User: How can a nanobody grip a site that mixes hydrophobic side chains, charged ones and exposed backbone? The target is an HTH gntR-type domain-containing protein from Streptomyces hundungensis.

Target: MTPVTKRVRQRIVRGVWPAGTRLFLAPTARDLGLPMRDVKEAFIVLSREGLLTPARSSDAFRSWVVAVRDRAPAP

Starting nanobody: QVQLVESGGALVQPGGSLRLSCAASGFTSSMGIVRWYRQAPGKEREWVAGMIVRGNFISYEDSVKGRFTISRDDARNTVYLQMNSLKPEDTAVYYCNVGYNRDYWGQGTQVTVSS

A model of the two together, with the target as the first chain:
């Protein structure tokens, strides 16, 4: 796991970004002081782990939502 | 419906131990972020410990490292906070938090550490 992925995961686990928070690649990379390509890779890794969900966006950059992908069970 | 119920809070002497429980219902996924927060009188709520269940990634606030241990019983959807070497400054209401499709909160359990 890369140091960038660890930093992003730490923010999520600490609740700096609660569930439902939308993260945009460029502003997030700027706020962390990290290259966008490294932050994008971290987002992809964390999406595979279910911590982020890629969301559609009308701008040039994708966004990710902090969320667990599964819903509550049916009755 | 998602529900979180904390238990295990008590009055203990300094140096004592407690185990807090957070029983979660309404979740079926092995995915999620579980956290413990605490709020002392007159202070803002602070993060204490967190766990990303799927990756078994665990993190602690610096002042509790080595004294507190977060754990989970996956079969029962229950999260624990084992608190050892308790100090008066650990006195607070402790809250369980689960990050799922949104943040869910329990109602809290009171821990009082007093000589």
């Amino acid at each position: 796991m890369t140091p960038v992925t660890k930093r992003v995961r730490q923010r999520i686990v600490r609740g700096v970004w609660p569930a439902g928070t939308r993260l945009f690649l460029a502003p997030t990379a700027r706020d962390l002081g990290l290259p966008m390509r490294d932050v994008k890779e971290a987002f992809i890794v964390l999406s595979r782990e279910g911590l982020l969900t890629p969301a559609r966006s009308s701008d040039a950059f994708r966004s990710w939502v902090v969320a667990v992908r599964d819903r509550a069970p049916a009755p | 419906q998602v529900q979180l119920v904390e238990s295990g809070g008590a009055l203990v002497q300094p140096g004592g131990s407690l185990r807090l429980s957070c029983a979660a219902s309404g979740f079926t996924s092995s995915m999620g972020i579980v956290r413990w927060y605490r709020q002392a009188p007159g202070k803002e709520r602070e993060w204490v410990a967190g766990m990303i269940v799927r990756g078994n990634f665990i993190s602690y606030e610096d002042s509790v490292k080595g004294r507190f241990t977060i754990s989970r019983d996956d079969a029962r959807n229950t999260v624990y906070l084992q608190m050892n070497s308790l100090k008066p400054e650990d006195t607070a209401v402790y809250y369980c938090n689960v990050g799922y499709n949104r943040d869910y909160w329990g109602q809290g359990t009171q821990v009082t550490v007093s000589s």

Reply: It has to cover greasy surface while finding partners for the polar groups it buries. All structures and binding changes here are computed, with none measured. Numbering runs sequentially along each chain, and substitutions are always the nanobody's.

User: What do R35S and G50P do?

Reply: Arg35 in CDR1 hydrogen-bonds to the target's Ile12 and Val13 backbone, while Gly50 in CDR2 grazes Val13. The variant is far inferior by the score, with no reliable binding position. Serine is probably too short for those bonds, and proline may distort the strand.

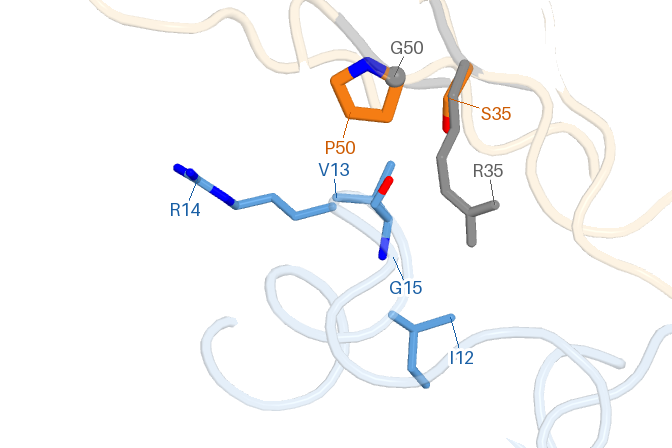
R35S and G50P overlaid on the earlier pose near target Ile12 to Gly15, with old side chains gray, new ones orange and target residues blue. Throughout, dashed lines are the polar contacts of just the one model drawn; the description keeps to bonds found in a majority of the models.

User: And I52D with R54Y, in CDR2?

Reply: Ile52 lies against the target's Arg9, Val13 and Leu51, and Arg54 against its Glu49. A weaker binder is expected, and its placement is uncertain. Burying aspartate beside hydrophobic residues may be costly.

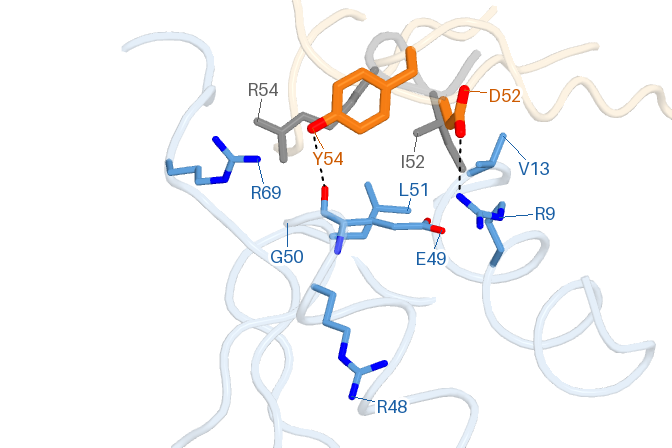
I52D and R54Y near target Arg9, Val13, Glu49 and Leu51.

User: What about G99A and N101D, in CDR3?

Reply: Both original residues brush the target's Ala19 and Val68, and Asn101 also its Gly20. The score is essentially unchanged. Their replacements also make only glancing contact, which may explain the tolerance.

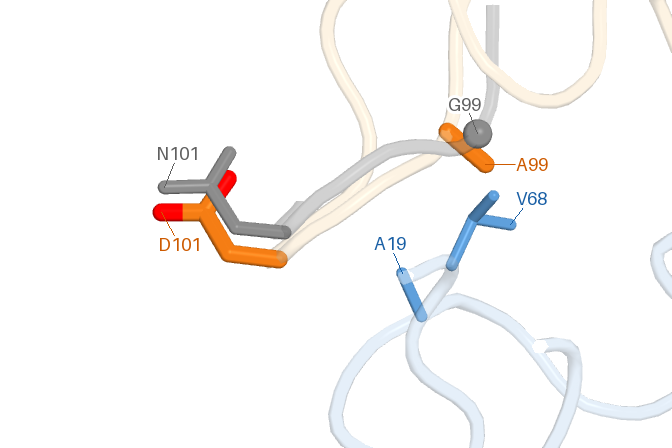
N101D and G99A beside target Ala19 and Val68.

User: How do Y100L and D103E fare?

Reply: Tyr100 pairs backbones with the target's Val68, rests on Asp70 and Arg71, and hydrogen-bonds to Arg71's backbone. Asp103 touches target Pro18 and bonds to Ala19's backbone. This variant is expected to be a much stronger binder and becomes the working design. Leu100 keeps only the backbone pairing, while Glu103 retains its predecessor's contacts and also settles against Ala19. Glutamate's reach may help, but the credit cannot be divided.

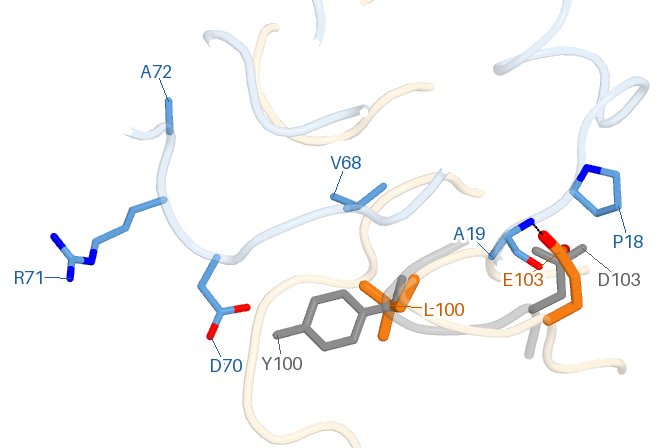
Y100L and D103E with target Pro18, Ala19, Val68, Asp70 and Arg71.

User: What happens with R54Y and S59N?

Reply: Arg54 now bonds to the target's Glu49 backbone and touches Arg71 and Ala72; Ser59 bonds to target Gln10. The result is far inferior by the score and cannot be placed reliably. Both variants carrying Tyr54 lose ground, hinting that arginine matters, though neither isolates it.

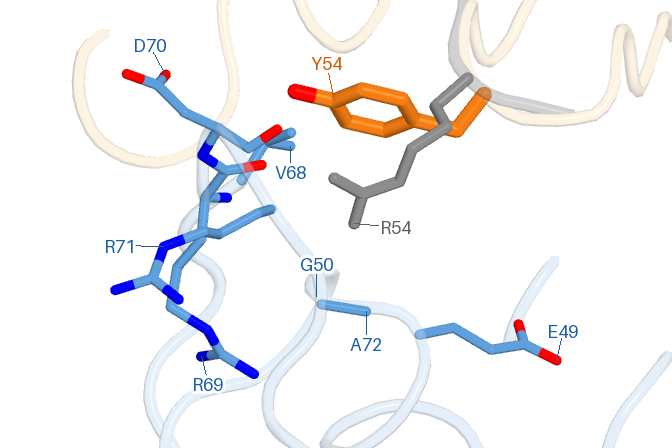
R54Y overlaid on the earlier pose near target Glu49, Arg71 and Ala72.

User: And G50N with F57L?

Reply: Gly50 skims the target's Val13, and Phe57 covers its Arg9 and Val13. Predicted binding is much weaker, with no trustworthy arrangement. Like proline, asparagine may crowd position 50, although losing the ring could also matter.

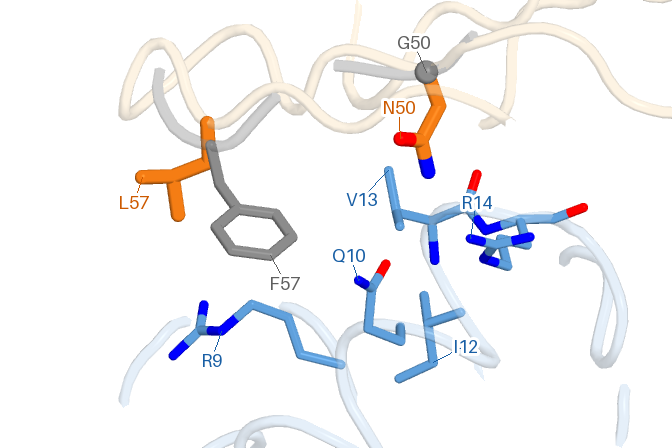
F57L and G50N overlaid on the earlier pose near target Arg9 and Val13.

User: What about F57Y with G99A?

Reply: Phe57 covers target Arg9 and Val13, and Gly99 grazes target Val68. The pair is superior by the score and joins the working design. Tyr57 keeps the ring's contacts, Ala99 remains marginal, and the nanobody's Ile33 gains contact with target Ile12. Since G99A appeared in a neutral variant, tyrosine is the likelier contributor, perhaps because its hydroxyl suits a polar edge.

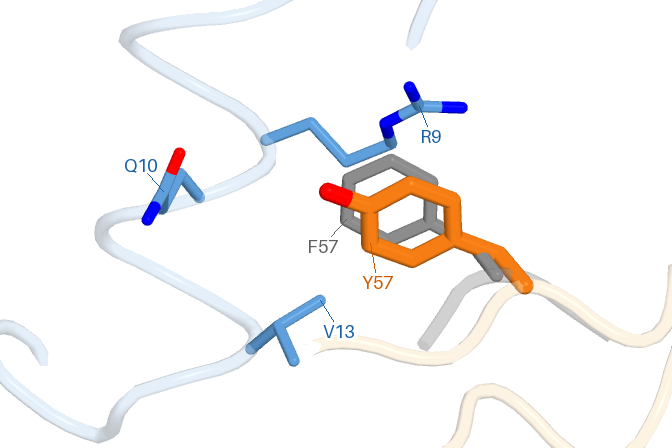
F57Y beside target Arg9, Gln10 and Val13.

User: How about I33V and L100Y?

Reply: Ile33 in CDR1 nestles among the target's Ile12, Val13 and Val68, and Leu100 pairs with Val68's backbone. This is expected to be a weaker binder. Tyr100 keeps the pairing and leans on Val68, but Val33 reaches only Val13. The nanobody's Tyr37 also loses its bond to target Arg14's backbone. Valine may underfill the hydrophobic patch.

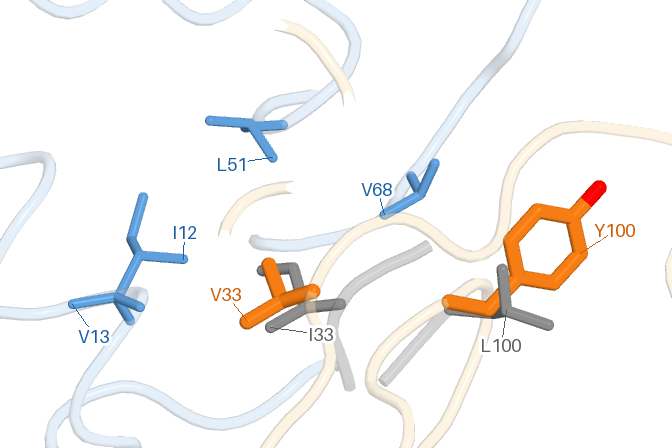
L100Y and I33V with target Ile12, Val13, Leu51 and Val68.

User: And I52Y with S59Q?

Reply: Ile52 spans target Arg9, Val13 and Leu51, while Ser59 now just brushes target Gln10. By the score, the variant is inferior. Tyr52 keeps Leu51 and bonds to the target's Glu49 backbone, and Gln59 bonds to Gln10. These bonds apparently do not repay the lost packing against Arg9 and Val13.

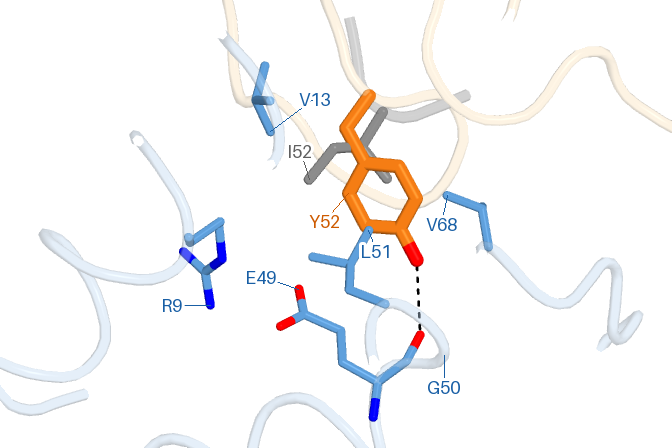
I52Y near target Arg9, Val13, Glu49 and Leu51.

User: What do Y57F and N101G do?

Reply: Tyr57 lies over target Arg9 and Val13; Asn101 lightly touches target Ala19, Gly20, Ala67 and Val68. A weaker binder is predicted. Phe57 keeps the ring's contacts, but Gly101 pairs with the Ala67 and Val68 backbone as Leu100 loses its pairing. Either the shifted loop or the missing hydroxyl could be responsible.

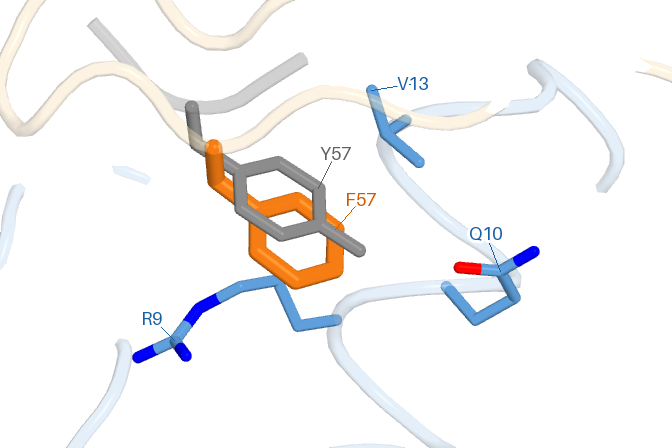
Y57F beside target Arg9, Gln10 and Val13.

User: And Y57T with L100F?

Reply: Tyr57 covers target Arg9 and Val13, and Leu100 bonds to target Val68's backbone. The combination is inferior by the score. Thr57 touches only Arg9, while Phe100 keeps the bond and adds packing against Val68. Uncovering Val13 may hurt, or position 100 may prefer leucine to a ring.

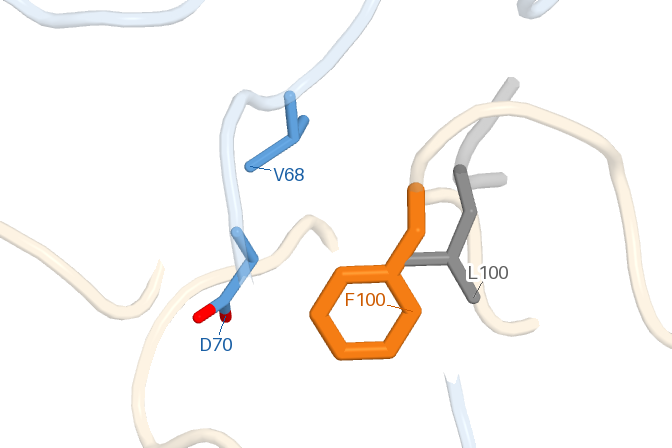
L100F beside target Val68 and Asp70.

User: What about R54D and E103V?

Reply: Arg54 here forms a salt bridge with target Asp70, close to the like-charged Arg71. Glu103 touches target Pro18 and bonds to Ala19's backbone. Expected binding is much weaker, and the docking is uncertain. Aspartate could repel Asp70, and valine's side chain cannot hydrogen-bond.

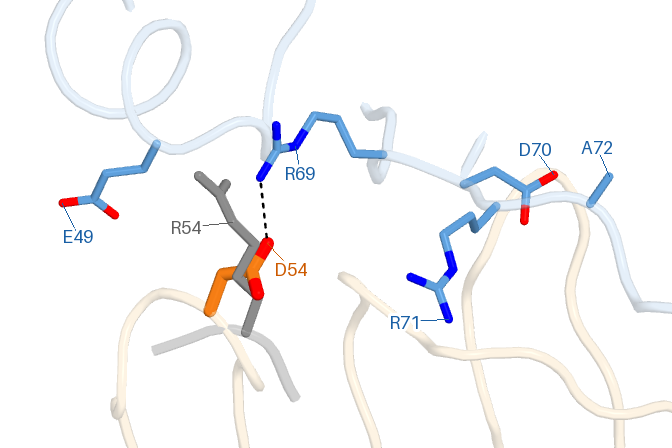
R54D near target Glu49, Asp70 and Arg71.

User: How do R35K and S59K fare?

Reply: Arg35 bonds to the target's Ile12 and Val13 backbone, and Ser59 grazes its Gln10. This variant is far inferior by the score, without a dependable pose. Lysine keeps the charge at 35 but lacks arginine's broad array of hydrogen-bond donors. Lys59 might also repel the target's Arg14.

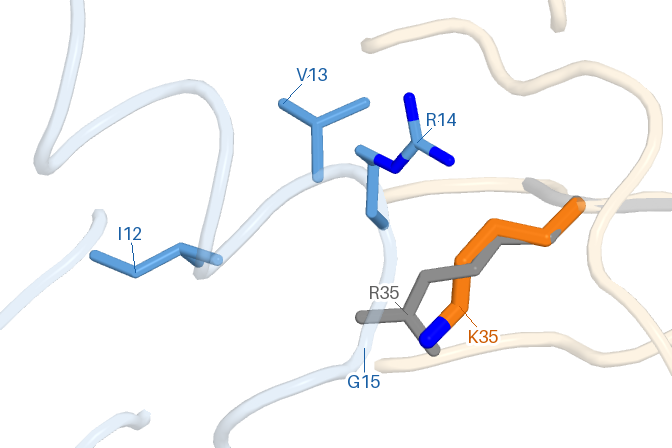
R35K overlaid on the earlier pose near target Ile12 to Gly15.

User: And I33K with R35L?

Reply: Ile33 contacts target Ile12, Val13 and Val68, beside Arg35's backbone bonds. A much weaker binder is expected, with no convincing placement. Lysine would bring charge into a greasy patch, and leucine cannot supply those bonds.

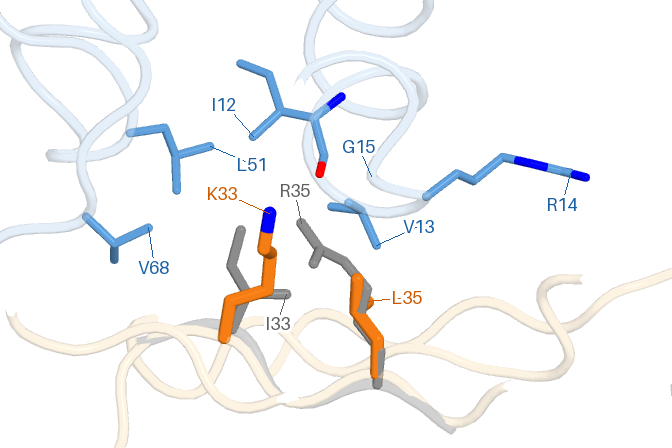
R35L and I33K overlaid on the earlier pose near target Ile12, Val13 and Val68.

User: What about S29H and Y57D?

Reply: Ser29 in CDR1 skims target Asp70, and Tyr57 covers target Arg9 and Val13. The score stays about level. His29 touches target Ala72 and Asp57 forms a salt bridge with Arg9, while the nanobody's Ile52 loses Arg9 and Leu51. The new contacts may offset the lost packing, so a ring at 57 seems dispensable.

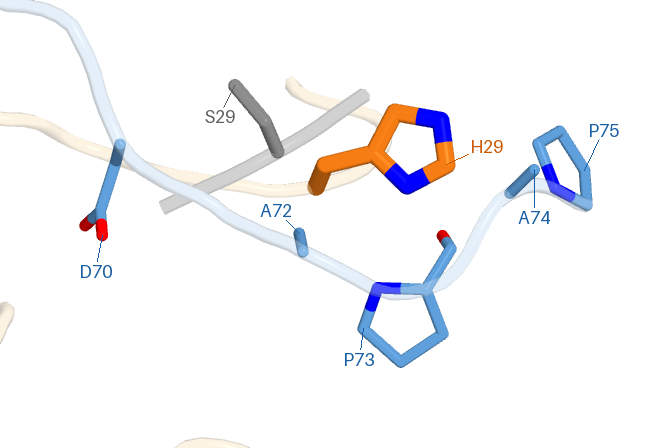
S29H near target Asp70 and Ala72 to Pro75.

User: And G55I with S59L?

Reply: Gly55 has no lasting contact, and Ser59 only brushes target Gln10. This is expected to be a stronger binder and becomes the working design. Ile55 grazes target Arg9, while Leu59 lies against Gln10, Val13 and Arg14. Leucine probably contributes more by extending the hydrophobic cover, though neither substitution appears alone.

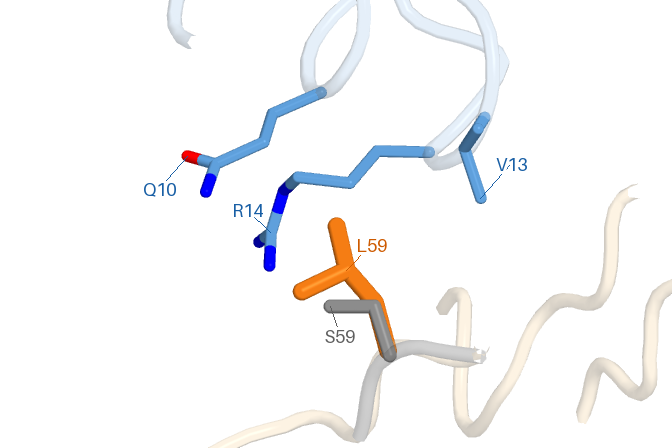
S59L against target Gln10, Val13 and Arg14.

User: Which design is best overall?

Reply: The one carrying G55I, F57Y, S59L, G99A, Y100L and D103E. It is far superior to the start by the score, with a confidently predicted interface.

Final nanobody: QVQLVESGGALVQPGGSLRLSCAASGFTSSMGIVRWYRQAPGKEREWVAGMIVRINYILYEDSVKGRFTISRDDARNTVYLQMNSLKPEDTAVYYCNVALNREYWGQGTQVTVSS

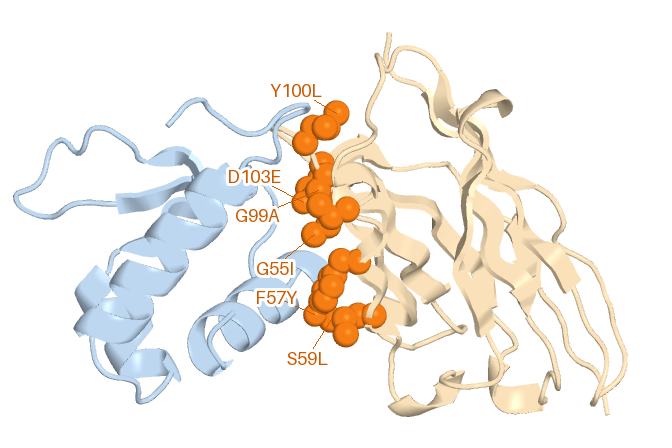
The final complex, with the target pale blue, the nanobody pale orange and changed side chains as orange spheres.

User: What does this target want from a binder?

Reply: The predictions favor hydrophobic cover around its Val13, supplied by the nanobody's Ile33, Ile52, Tyr57 and Leu59, with framework Trp47 against target Arg14. They also favor hydrogen bonds to the target's backbone: Arg35 to Ile12 and Val13, Arg54 to Glu49, Glu103 to Ala19, and Leu100's main chain to Val68.

They disfavor replacing either arginine, enlarging Gly50, shrinking Ile33, putting charge at 33 or 52, and rings at 52 or 100. Because the substitutions come in pairs, each single-position preference remains an inference.